Student: The target is the pyrroloquinoline quinone biosynthesis peptide chaperone PqqD from Lysobacter, possibly one domain of it: MATLTPSSVLRLASGVRLCRDVVRGQWVLLAPERVIELDDIAYEVLARLDGQGDINSLVALLSRDFQADPSQISDDVMELLDVLHGKQLLCK
The starting binder is a nanobody, and residues in both chains are counted straight along the sequence shown: EVQLQASGGGLVQAGGSLRLSCAASRSFFSLSTRGWYRQAPGKQRELVASIYGDGRTNYPDSVKGRFAISRDNAENTVYLQMNSLKPEDTAVYYCNTKDWFANEFWGQGTQVTVSS

Backbone model:
Amino acid sequence: MATLTPSSVLRLASGVRLCRDVVRGQWVLLAPERVIELDDIAYEVLARLDGQGDINSLVALLSRDFQADPSQISDDVMELLDVLHGKQLLCK
Amino acid sequence: EVQLQASGGGLVQAGGSLRLSCAASRSFFSLSTRGWYRQAPGKQRELVASIYGDGRTNYPDSVKGRFAISRDNAENTVYLQMNSLKPEDTAVYYCNTKDWFANEFWGQGTQVTVSS
Repeated sequence: MATLTPSSVLRLASGVRLCRDVVRGQWVLLAPERVIELDDIAYEVLARLDGQGDINSLVALLSRDFQADPSQISDDVMELLDVLHGKQLLCK
Repeated sequence: EVQLQASGGGLVQAGGSLRLSCAASRSFFSLSTRGWYRQAPGKQRELVASIYGDGRTNYPDSVKGRFAISRDNAENTVYLQMNSLKPEDTAVYYCNTKDWFANEFWGQGTQVTVSS
């Protein structure tokens, strides 16, 4: 069940880190017993998770930084966060 | 499952123009990097245009100034405008996209043939 709402506040779960894989030249999400490759934009979303702002504020930051309409990116951002939250890689 | 449908290819005389489109069967994230590639017989597939989430574009010298990539996120569609076509542009043209986890998805190609 997706339990996230636009007012949810998220951070990386304990033991999960964003890292640069310098050999492959890409960002990864390191977790216990898992390495998850990230598209550059997925990295940009996750790098802005600070455990303080909600998803609405995250979308606003991304909209400003990428000069994109918040309505066009909000569903995409929610999809990414839902997937990672469902994998227990994010926590409230 | 996502499907990409490339269209707009055909036979055109040198100096002519074509506009390719690549529609997705469902929504992809709007900031994804999208690309067009081509492959001529006996050659390796090569990038001809990419568009980043922030709207920046990239082209190899062989097509710069003649090709233009654009995207319409509301329609889940990416376009390639090809102007001043040359016989060496003859190839099968493919579109791709990436998901959040850098998995690549490729459309079926559309043939472009430029006659002299």

Tutor: Everything said here about structure or binding is a computed prediction; none of it has been measured in a laboratory.

Student: The first mutant carries two substitutions, G55R and W100N. Gly55, in the binder's CDR2, has no steady contact with the target. Trp100, in CDR3, pairs backbone to backbone with the target's Asp39 and lays its ring against Ile41, Ala42, Val45, Asp76 and Leu80. What happens when both change?

Tutor: The mutant is expected to be a stronger binder than the starting design, so it becomes the current lead. Arg55 now hydrogen-bonds through its side chain to the backbone of the target's Gln67. Asn100 keeps the backbone pairing with Asp39, adds a side-chain hydrogen bond to that same residue, and still rests on Leu80. The binder's Phe29 also picks up Val45 and Val77. A likely reason is that polar groups now answer polar groups on the target, but the pair came together, so neither substitution can claim the gain.

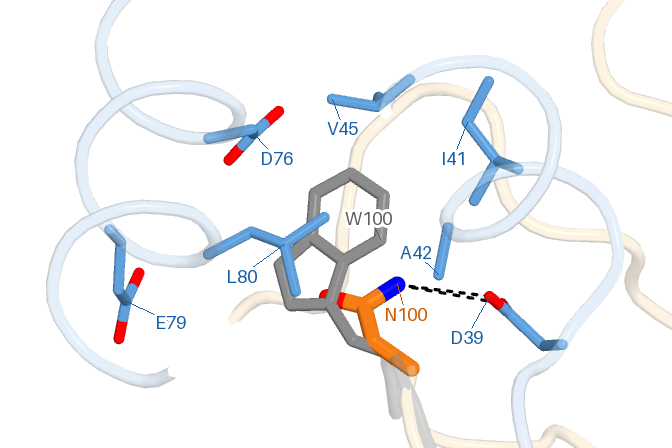
Close-up of W100N, with the old side chain in gray, the new one in orange and the target's Asp39, Ile41, Ala42, Val45, Asp76, Glu79 and Leu80 in blue. Dashes in these pictures mark polar contacts in a single prediction; the text follows the consensus of the predictions, so the two can differ.

Student: Next is F101M, also in CDR3. Phe101 sits in a greasy patch of the target formed by Ile36, Leu80, Val83 and Leu84. Methionine is greasy too. Is that enough?

Tutor: It doesn't appear to be. This mutant is predicted to weaken binding severely, and the current lead stays. The model finds no placement for Met101 that can be trusted, so there are no new contacts to read. Perhaps the patch favors a flat, rigid ring over a flexible chain.

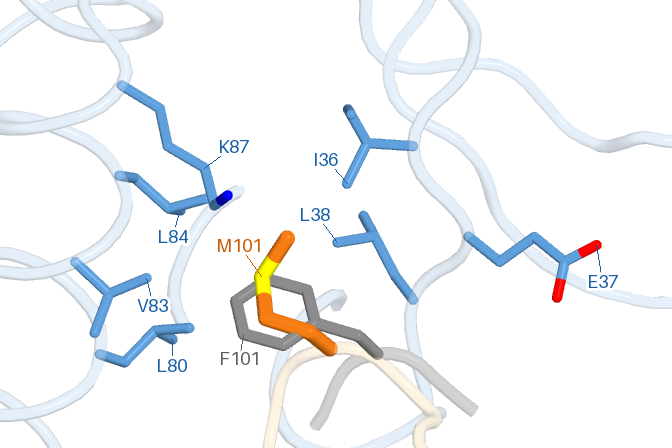
Close-up of F101M, with the target's Ile36, Glu37, Leu38, Leu80, Val83, Leu84 and Lys87.

Student: Now two substitutions in CDR1, F29K and L31V. Phe29 lies against the target's Ile41, Val45, Asp76 and Val77, while Leu31 nestles among Ile41, Phe66 and Ile73. Does the mutant hold on?

Tutor: It is expected to be a far weaker binder than the current lead, which is kept. Neither new side chain gets a reliable position. Lysine puts a charge where the neighbors are mostly greasy, and valine is shorter than leucine; either could hurt, and this mutant can't say which does.

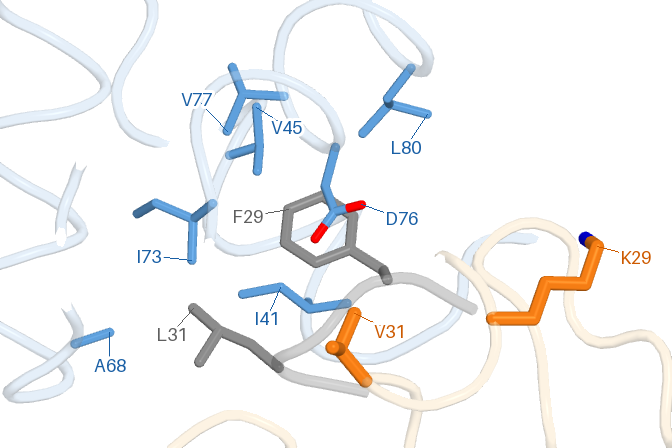
Close-up of F29K and L31V, laid onto the earlier design's pose, with the target's Ile41, Val45, Ala68, Ile73, Asp76, Val77 and Leu80.

Student: The next mutant has Y52L and R55N, both in CDR2. Tyr52 only grazes the target's Asp40, and Arg55 holds the hydrogen bond to the backbone of Gln67. What do the shorter side chains do?

Tutor: Together they are predicted to weaken binding by a wide margin, so the current lead is unchanged. Neither Leu52 nor Asn55 keeps a steady contact with the target. Asparagine is polar but shorter than arginine, which may be why the link to Gln67 disappears. How much of the loss belongs to Leu52 remains open.

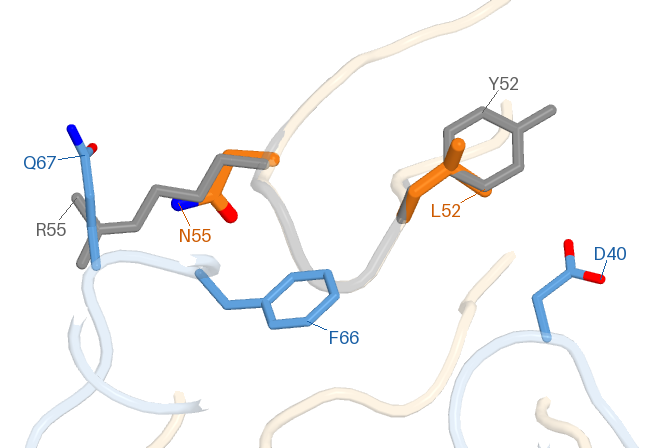
Close-up of Y52L and R55N, with the target's Asp40, Phe66 and Gln67.

Student: Y52L comes up again, this time with F101Y. Tyr52 still just brushes Asp40, and Phe101 still fills the patch of Ile36, Leu80, Val83 and Leu84. Tyrosine keeps the ring and adds a hydroxyl. Does the ring suffice?

Tutor: Not in this pairing: the mutant is expected to be a much weaker binder, and the current lead remains. No dependable position emerges for either new residue. The hydroxyl may sit badly among greasy side chains, though Leu52 could share the blame.

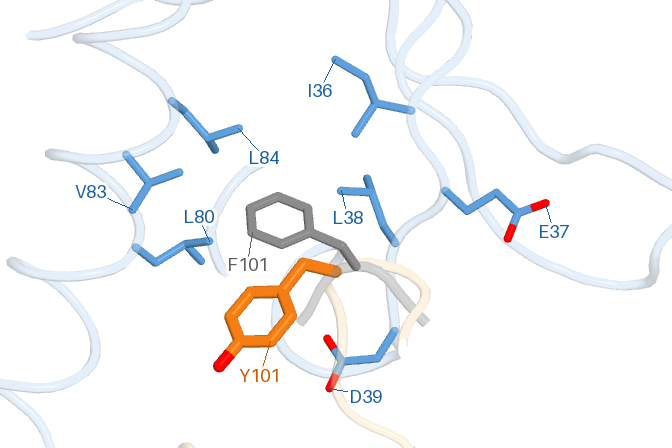
Close-up of F101Y, laid onto the earlier design's pose, with the target's Ile36, Glu37, Leu38, Asp39, Leu80, Val83 and Leu84.

Student: F28Q is a single substitution in CDR1. Phe28 makes only slight contact with the target's Asp76. What does a polar side chain do there?

Tutor: It is predicted to strengthen binding, and this mutant becomes the current lead. Gln28 touches Asp76 as lightly as phenylalanine did, and the one listed gain is elsewhere: the binder's Leu31 now also reaches Ala68. These contacts explain little of the improvement. A polar side chain may simply suit a spot where a greasy ring had almost nothing greasy to cover.

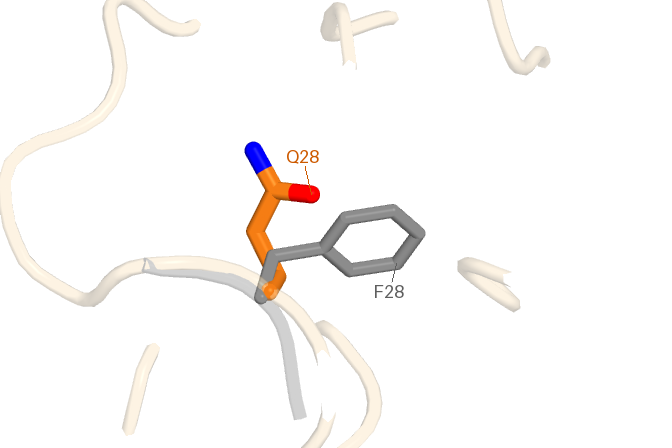
Close-up of F28Q; no target residue is close enough to be drawn.

Student: With Gln28 in place, L31F is next. Leu31 touches the target's Ile41, Phe66, Ala68 and Ile73, all greasy. Could a larger greasy side chain do more?

Tutor: The prediction says no: the mutant is expected to be a far weaker binder, and the current lead stands. Phe31 has no pose worth trusting. The likeliest problem is size, with a space that takes leucine having no room for a ring.

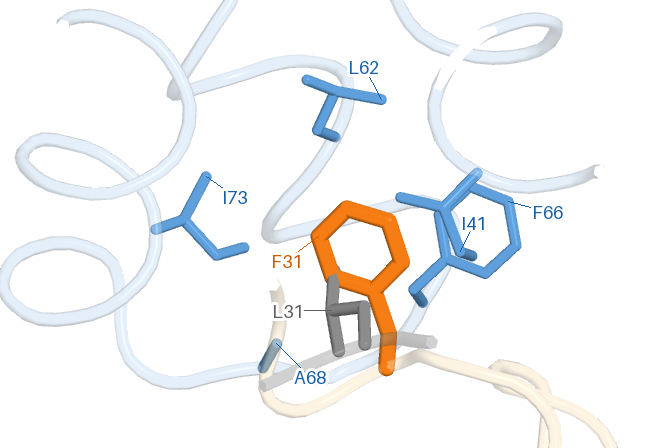
Close-up of L31F, with the target's Ile41, Leu62, Phe66, Ala68 and Ile73.

Student: Another pair: F29W in CDR1 and G53D in CDR2. Phe29 lies on Ile41, Val45, Asp76 and Val77 of the target, and Gly53 just skims Phe66. How does this one fare?

Tutor: Binding is predicted to weaken drastically, so nothing is carried forward. Both new residues lack a credible placement. Tryptophan is bulkier than phenylalanine, and aspartate brings a charge beside greasy Phe66. Either might be at fault, and the pair doesn't separate them.

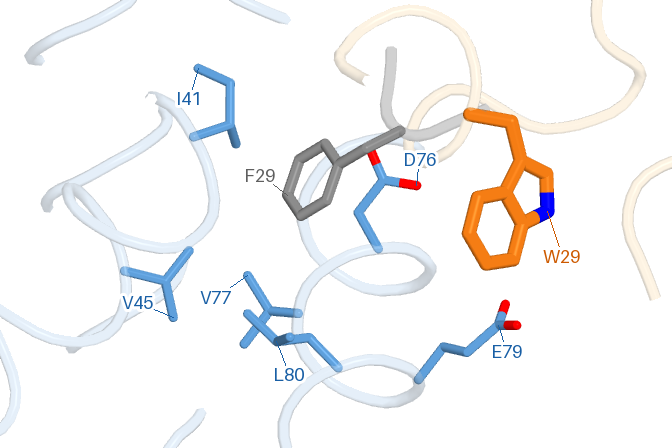
Close-up of F29W, with the target's Ile41, Val45, Asp76, Val77, Glu79 and Leu80.

Student: A102G removes just one methyl group, in CDR3. Ala102 rests against the target's Glu37. Can so small a substitution matter?

Tutor: In the model it matters a great deal. The mutant is expected to be a far weaker binder than the current lead, which is retained. Gly102 has no reliable pose, so its contacts can't be compared. Glycine loses the methyl and makes the chain more flexible, and either effect might unsettle the loop next to Phe101.

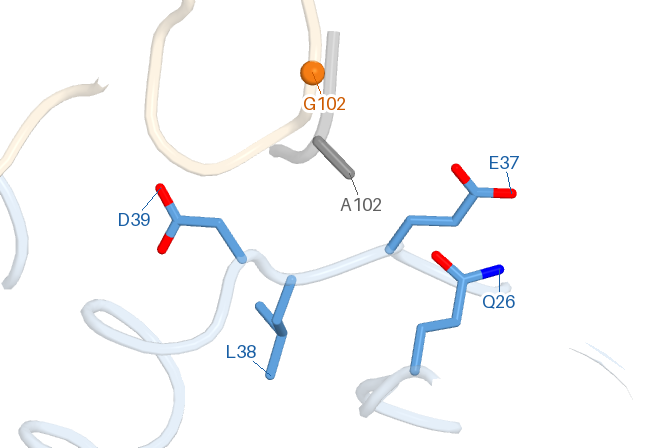
Close-up of A102G, with the target's Gln26, Glu37, Leu38 and Asp39.

Student: N100F returns a large ring to position 100. In the current lead, Asn100 pairs with Asp39 through its backbone, hydrogen-bonds to it through its side chain, and leans on Ala42 and Leu80. What does phenylalanine do?

Tutor: The mutant is predicted to weaken binding heavily, and the current lead stays. Here the new contacts can be read. Phe100 keeps the backbone pairing and covers more greasy surface, touching Ile41, Ala42, Asp76 and Leu80, but its side chain no longer hydrogen-bonds to Asp39. Nearby, the binder's Thr33 swaps its hydrogen bond with Asp40 for ones with Asp39, Tyr52 settles on Asp40, and Phe29 loses Val45. It seems that extra greasy contact doesn't make up for the lost polar match.

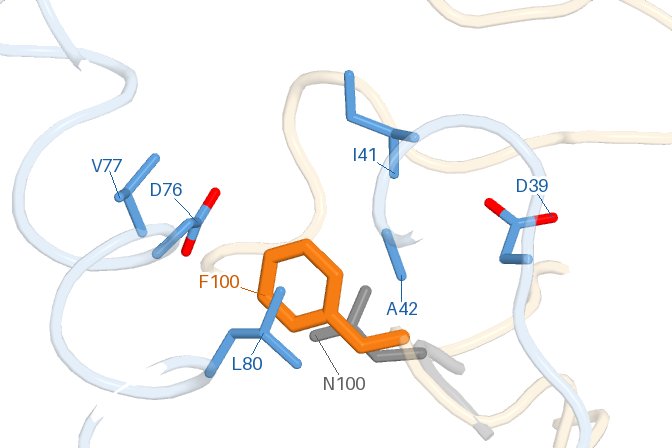
Close-up of N100F, with the target's Asp39, Ile41, Ala42, Asp76, Val77 and Leu80.

Student: Back to position 31, with L31Y. Leu31 still sits among Ile41, Phe66, Ala68 and Ile73. Does a ring with a hydroxyl find a place?

Tutor: It doesn't seem to. This is expected to be a far weaker binder, so the current lead is untouched. Tyr31 gets no convincing position, just like Phe31. Both are larger than leucine, which again points to limited room.

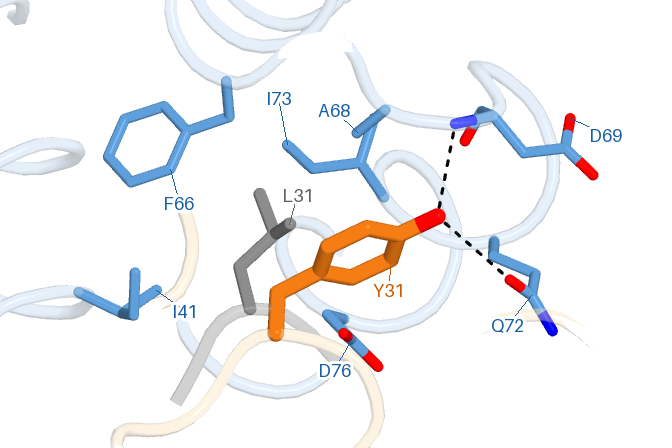
Close-up of L31Y, with the target's Ile41, Phe66, Ala68, Asp69, Gln72, Ile73 and Asp76.

Student: Two neighbors in CDR3 change next: F101W and A102P. Phe101 touches the target's Ile36, Val83 and Leu84, and Ala102 lies on Glu37. What is the verdict?

Tutor: A large predicted loss of binding, with the current lead kept. The model places neither residue with any assurance. Tryptophan may be too big for the patch, and proline stiffens the chain, but the two arrived together and can't be told apart.

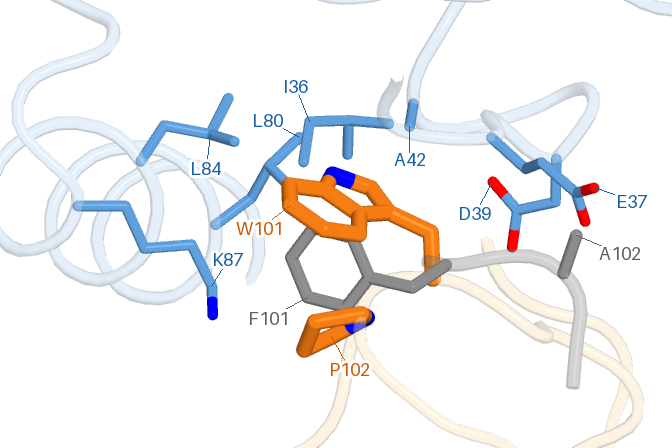
Close-up of F101W and A102P, with the target's Ile36, Glu37, Asp39, Ala42, Leu80, Leu84 and Lys87.

Student: R55A tests position 55 alone. In the current lead's model, Arg55 makes only light contact with the target's Phe66 and Gln67. Does trimming it to alanine change much?

Tutor: Yes, the mutant is expected to be a far weaker binder, and the current lead holds. Ala55 has no steady contact with the target. Leu31 lets go of Ala68 and Asn100 of Ala42, while Phe101 gains Leu80. Alanine is probably too short and too plain to replace arginine's long, polar reach, though the drop looks large for such light contacts.

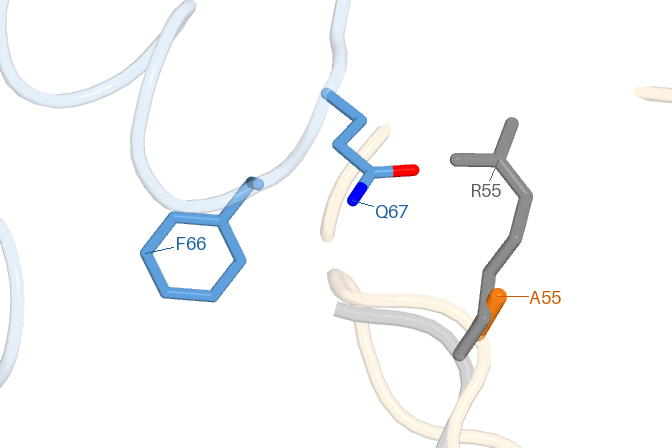
Close-up of R55A, with the target's Phe66 and Gln67.

Student: F101V puts a smaller greasy side chain where Phe101 meets Ile36, Val83 and Leu84. Is valine a fair substitute?

Tutor: The prediction is strongly against it: binding weakens greatly, and the current lead remains. Val101 has no pose that can be relied on. Valine probably leaves part of the patch unfilled, and like methionine it has no ring.

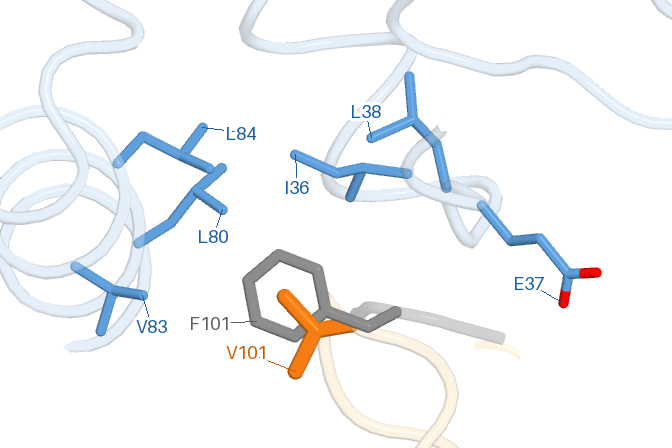
Close-up of F101V, with the target's Ile36, Glu37, Leu38, Leu80, Val83 and Leu84.

Student: G53R gives CDR2 another arginine. Gly53 barely meets the target's Phe66. What follows from adding a long, charged side chain?

Tutor: A far weaker binder is expected, so the current lead stays in place. Arg53 can't be positioned with confidence. A plausible reading is that this spot, close to a greasy ring, has little tolerance for bulk or charge.

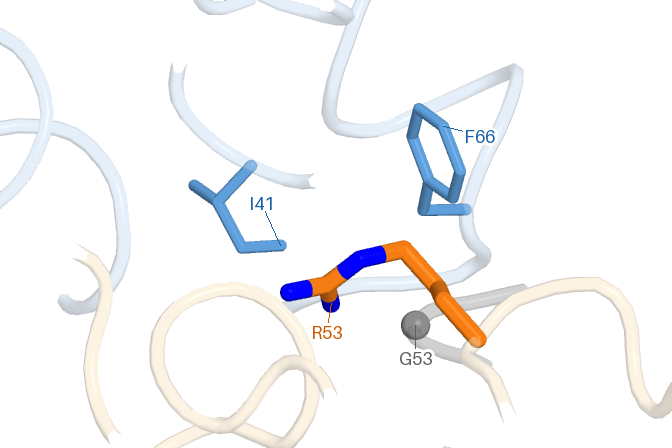
Close-up of G53R, with the target's Ile41 and Phe66.

Student: S32T and T33N come together in CDR1. Ser32 lightly touches the target's Asp39 and Ile41, and Thr33 hydrogen-bonds to Asp40. Both new residues are still polar. Is that sufficient?

Tutor: Apparently not: the mutant is predicted to weaken binding by a large amount, and the current lead is kept. Neither residue has a trustworthy pose. Keeping polarity may not be enough if size and shape change, but which substitution does the harm is unknown.

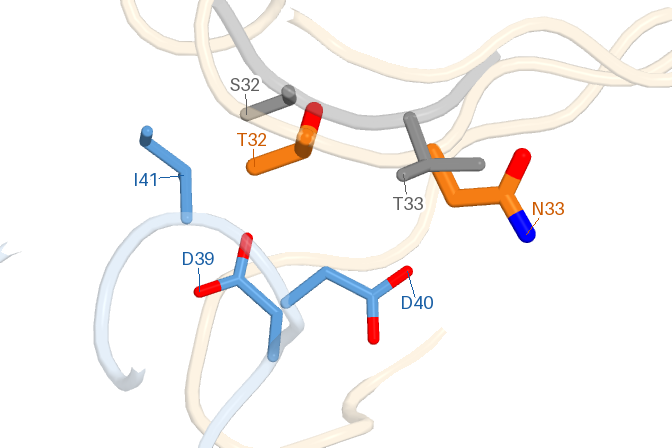
Close-up of S32T and T33N, laid onto the earlier design's pose, with the target's Asp39, Asp40 and Ile41.

Student: R55S returns to position 55, where Arg55 lightly touches Phe66 and Gln67. Serine is small but polar. How does it compare?

Tutor: It is expected to be a weaker binder than the current lead, which stays, though the drop isn't as large as with alanine. Ser55 makes no steady contact with the target. Leu31 again loses Ala68, and Phe101 again gains Leu80. Serine is probably too short to do arginine's job; the contacts don't settle why it fares less badly than alanine.

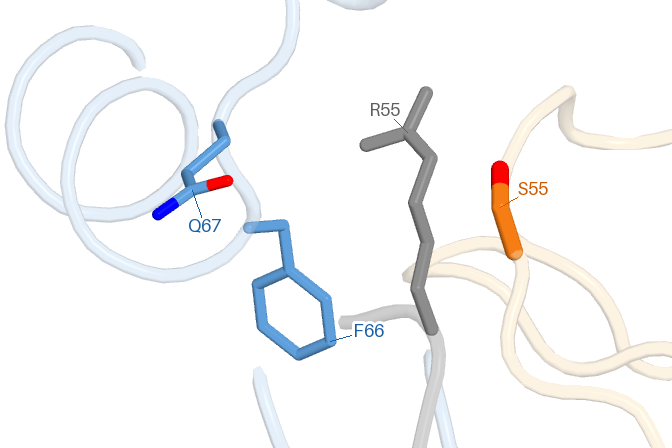
Close-up of R55S, with the target's Phe66 and Gln67.

Student: S30R is a single substitution in CDR1. Ser30 hydrogen-bonds to the target's Asp76 through both its backbone and its side chain. What does arginine do with that arrangement?

Tutor: It is predicted to strengthen binding, and this mutant becomes the current lead. Arg30 keeps the backbone hydrogen bond to Asp76, forms a salt bridge with that residue, and lies along Gln72. The likely reason is charge: a positive side chain now faces a negative one.

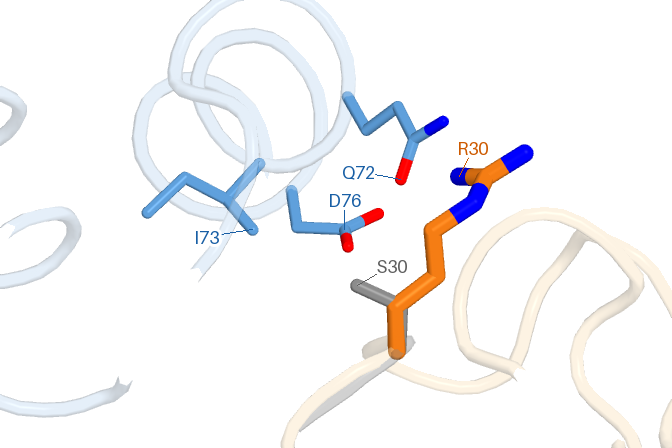
Close-up of S30R, with the target's Gln72, Ile73 and Asp76.

Student: The next mutant combines Q28M in CDR1 with Y52F in CDR2. Gln28 lightly touches Asp76, and Tyr52 does the same with Asp40. Both replacements are greasier. What is the result?

Tutor: The mutant is expected to be a weaker binder, so the current lead stays. Met28 and Phe52 touch the same target residues as lightly as before, but the salt bridge between the binder's Arg30 and Asp76 is gone. That loss may account for the drop, though nothing shows which substitution causes it.

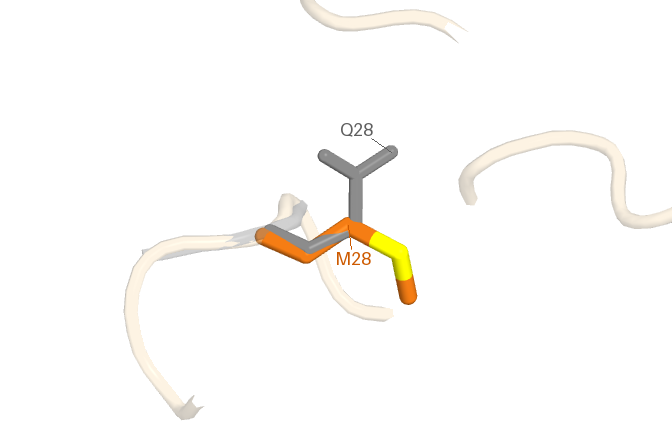
Close-up of Q28M; no target residue is close enough to be drawn.

Student: So which design comes out on top?

Tutor: The one that gained S30R. It also carries G55R, W100N and F28Q, and it is predicted to bind far more strongly than the starting design: EVQLQASGGGLVQAGGSLRLSCAASRSQFRLSTRGWYRQAPGKQRELVASIYGDRRTNYPDSVKGRFAISRDNAENTVYLQMNSLKPEDTAVYYCNTKDNFANEFWGQGTQVTVSS

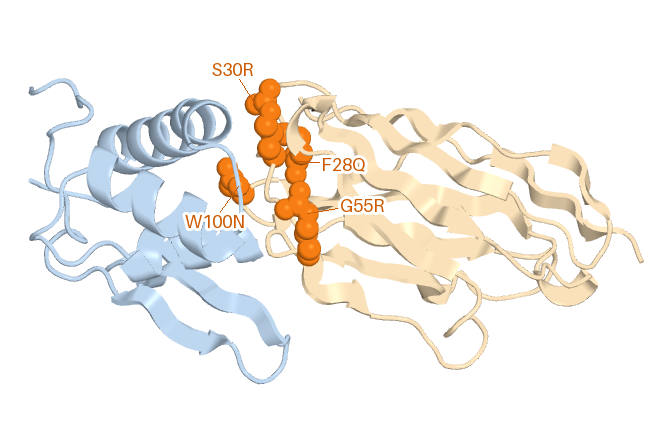
The whole final complex, with the target in pale blue, the binder in pale orange and the side chains that differ from the start as orange spheres.

Student: What does this target want from a binder?

Tutor: The predictions favor a greasy core with polar contacts around it. At 101 they favor phenylalanine, against Ile36, Val83 and Leu84: methionine and valine each fail alone, while tyrosine and tryptophan fail only in company. At 31 they favor leucine, since either larger ring is costly; valine was tried only in a pair. Phe29 covers Ile41, Val45 and Val77, but its replacements always came with a second substitution, so its own worth is less certain.

Student: And the polar positions?

Tutor: Arginine at 30 is favored for its charge match with Asp76, and arginine at 55 for reaching Gln67; alanine and serine there both cost binding. Asparagine at 100 is favored for its side-chain hydrogen bond to Asp39, and phenylalanine is clearly worse. Glutamine is preferred to phenylalanine at 28, for reasons the contacts barely show. Thr33 hydrogen-bonds to Asp40, but it was changed only alongside Ser32.

Student: What should be avoided?

Tutor: The predictions advise against arginine at 53, where glycine is favored, and against glycine at 102, where alanine is favored. Aspartate at 53 and proline at 102 also sat in failing pairs. Changes to Tyr52 always came with others and always fared worse, so caution is reasonable there, but not certainty. More greasy contact isn't automatically better: at 100, it comes with a large predicted loss.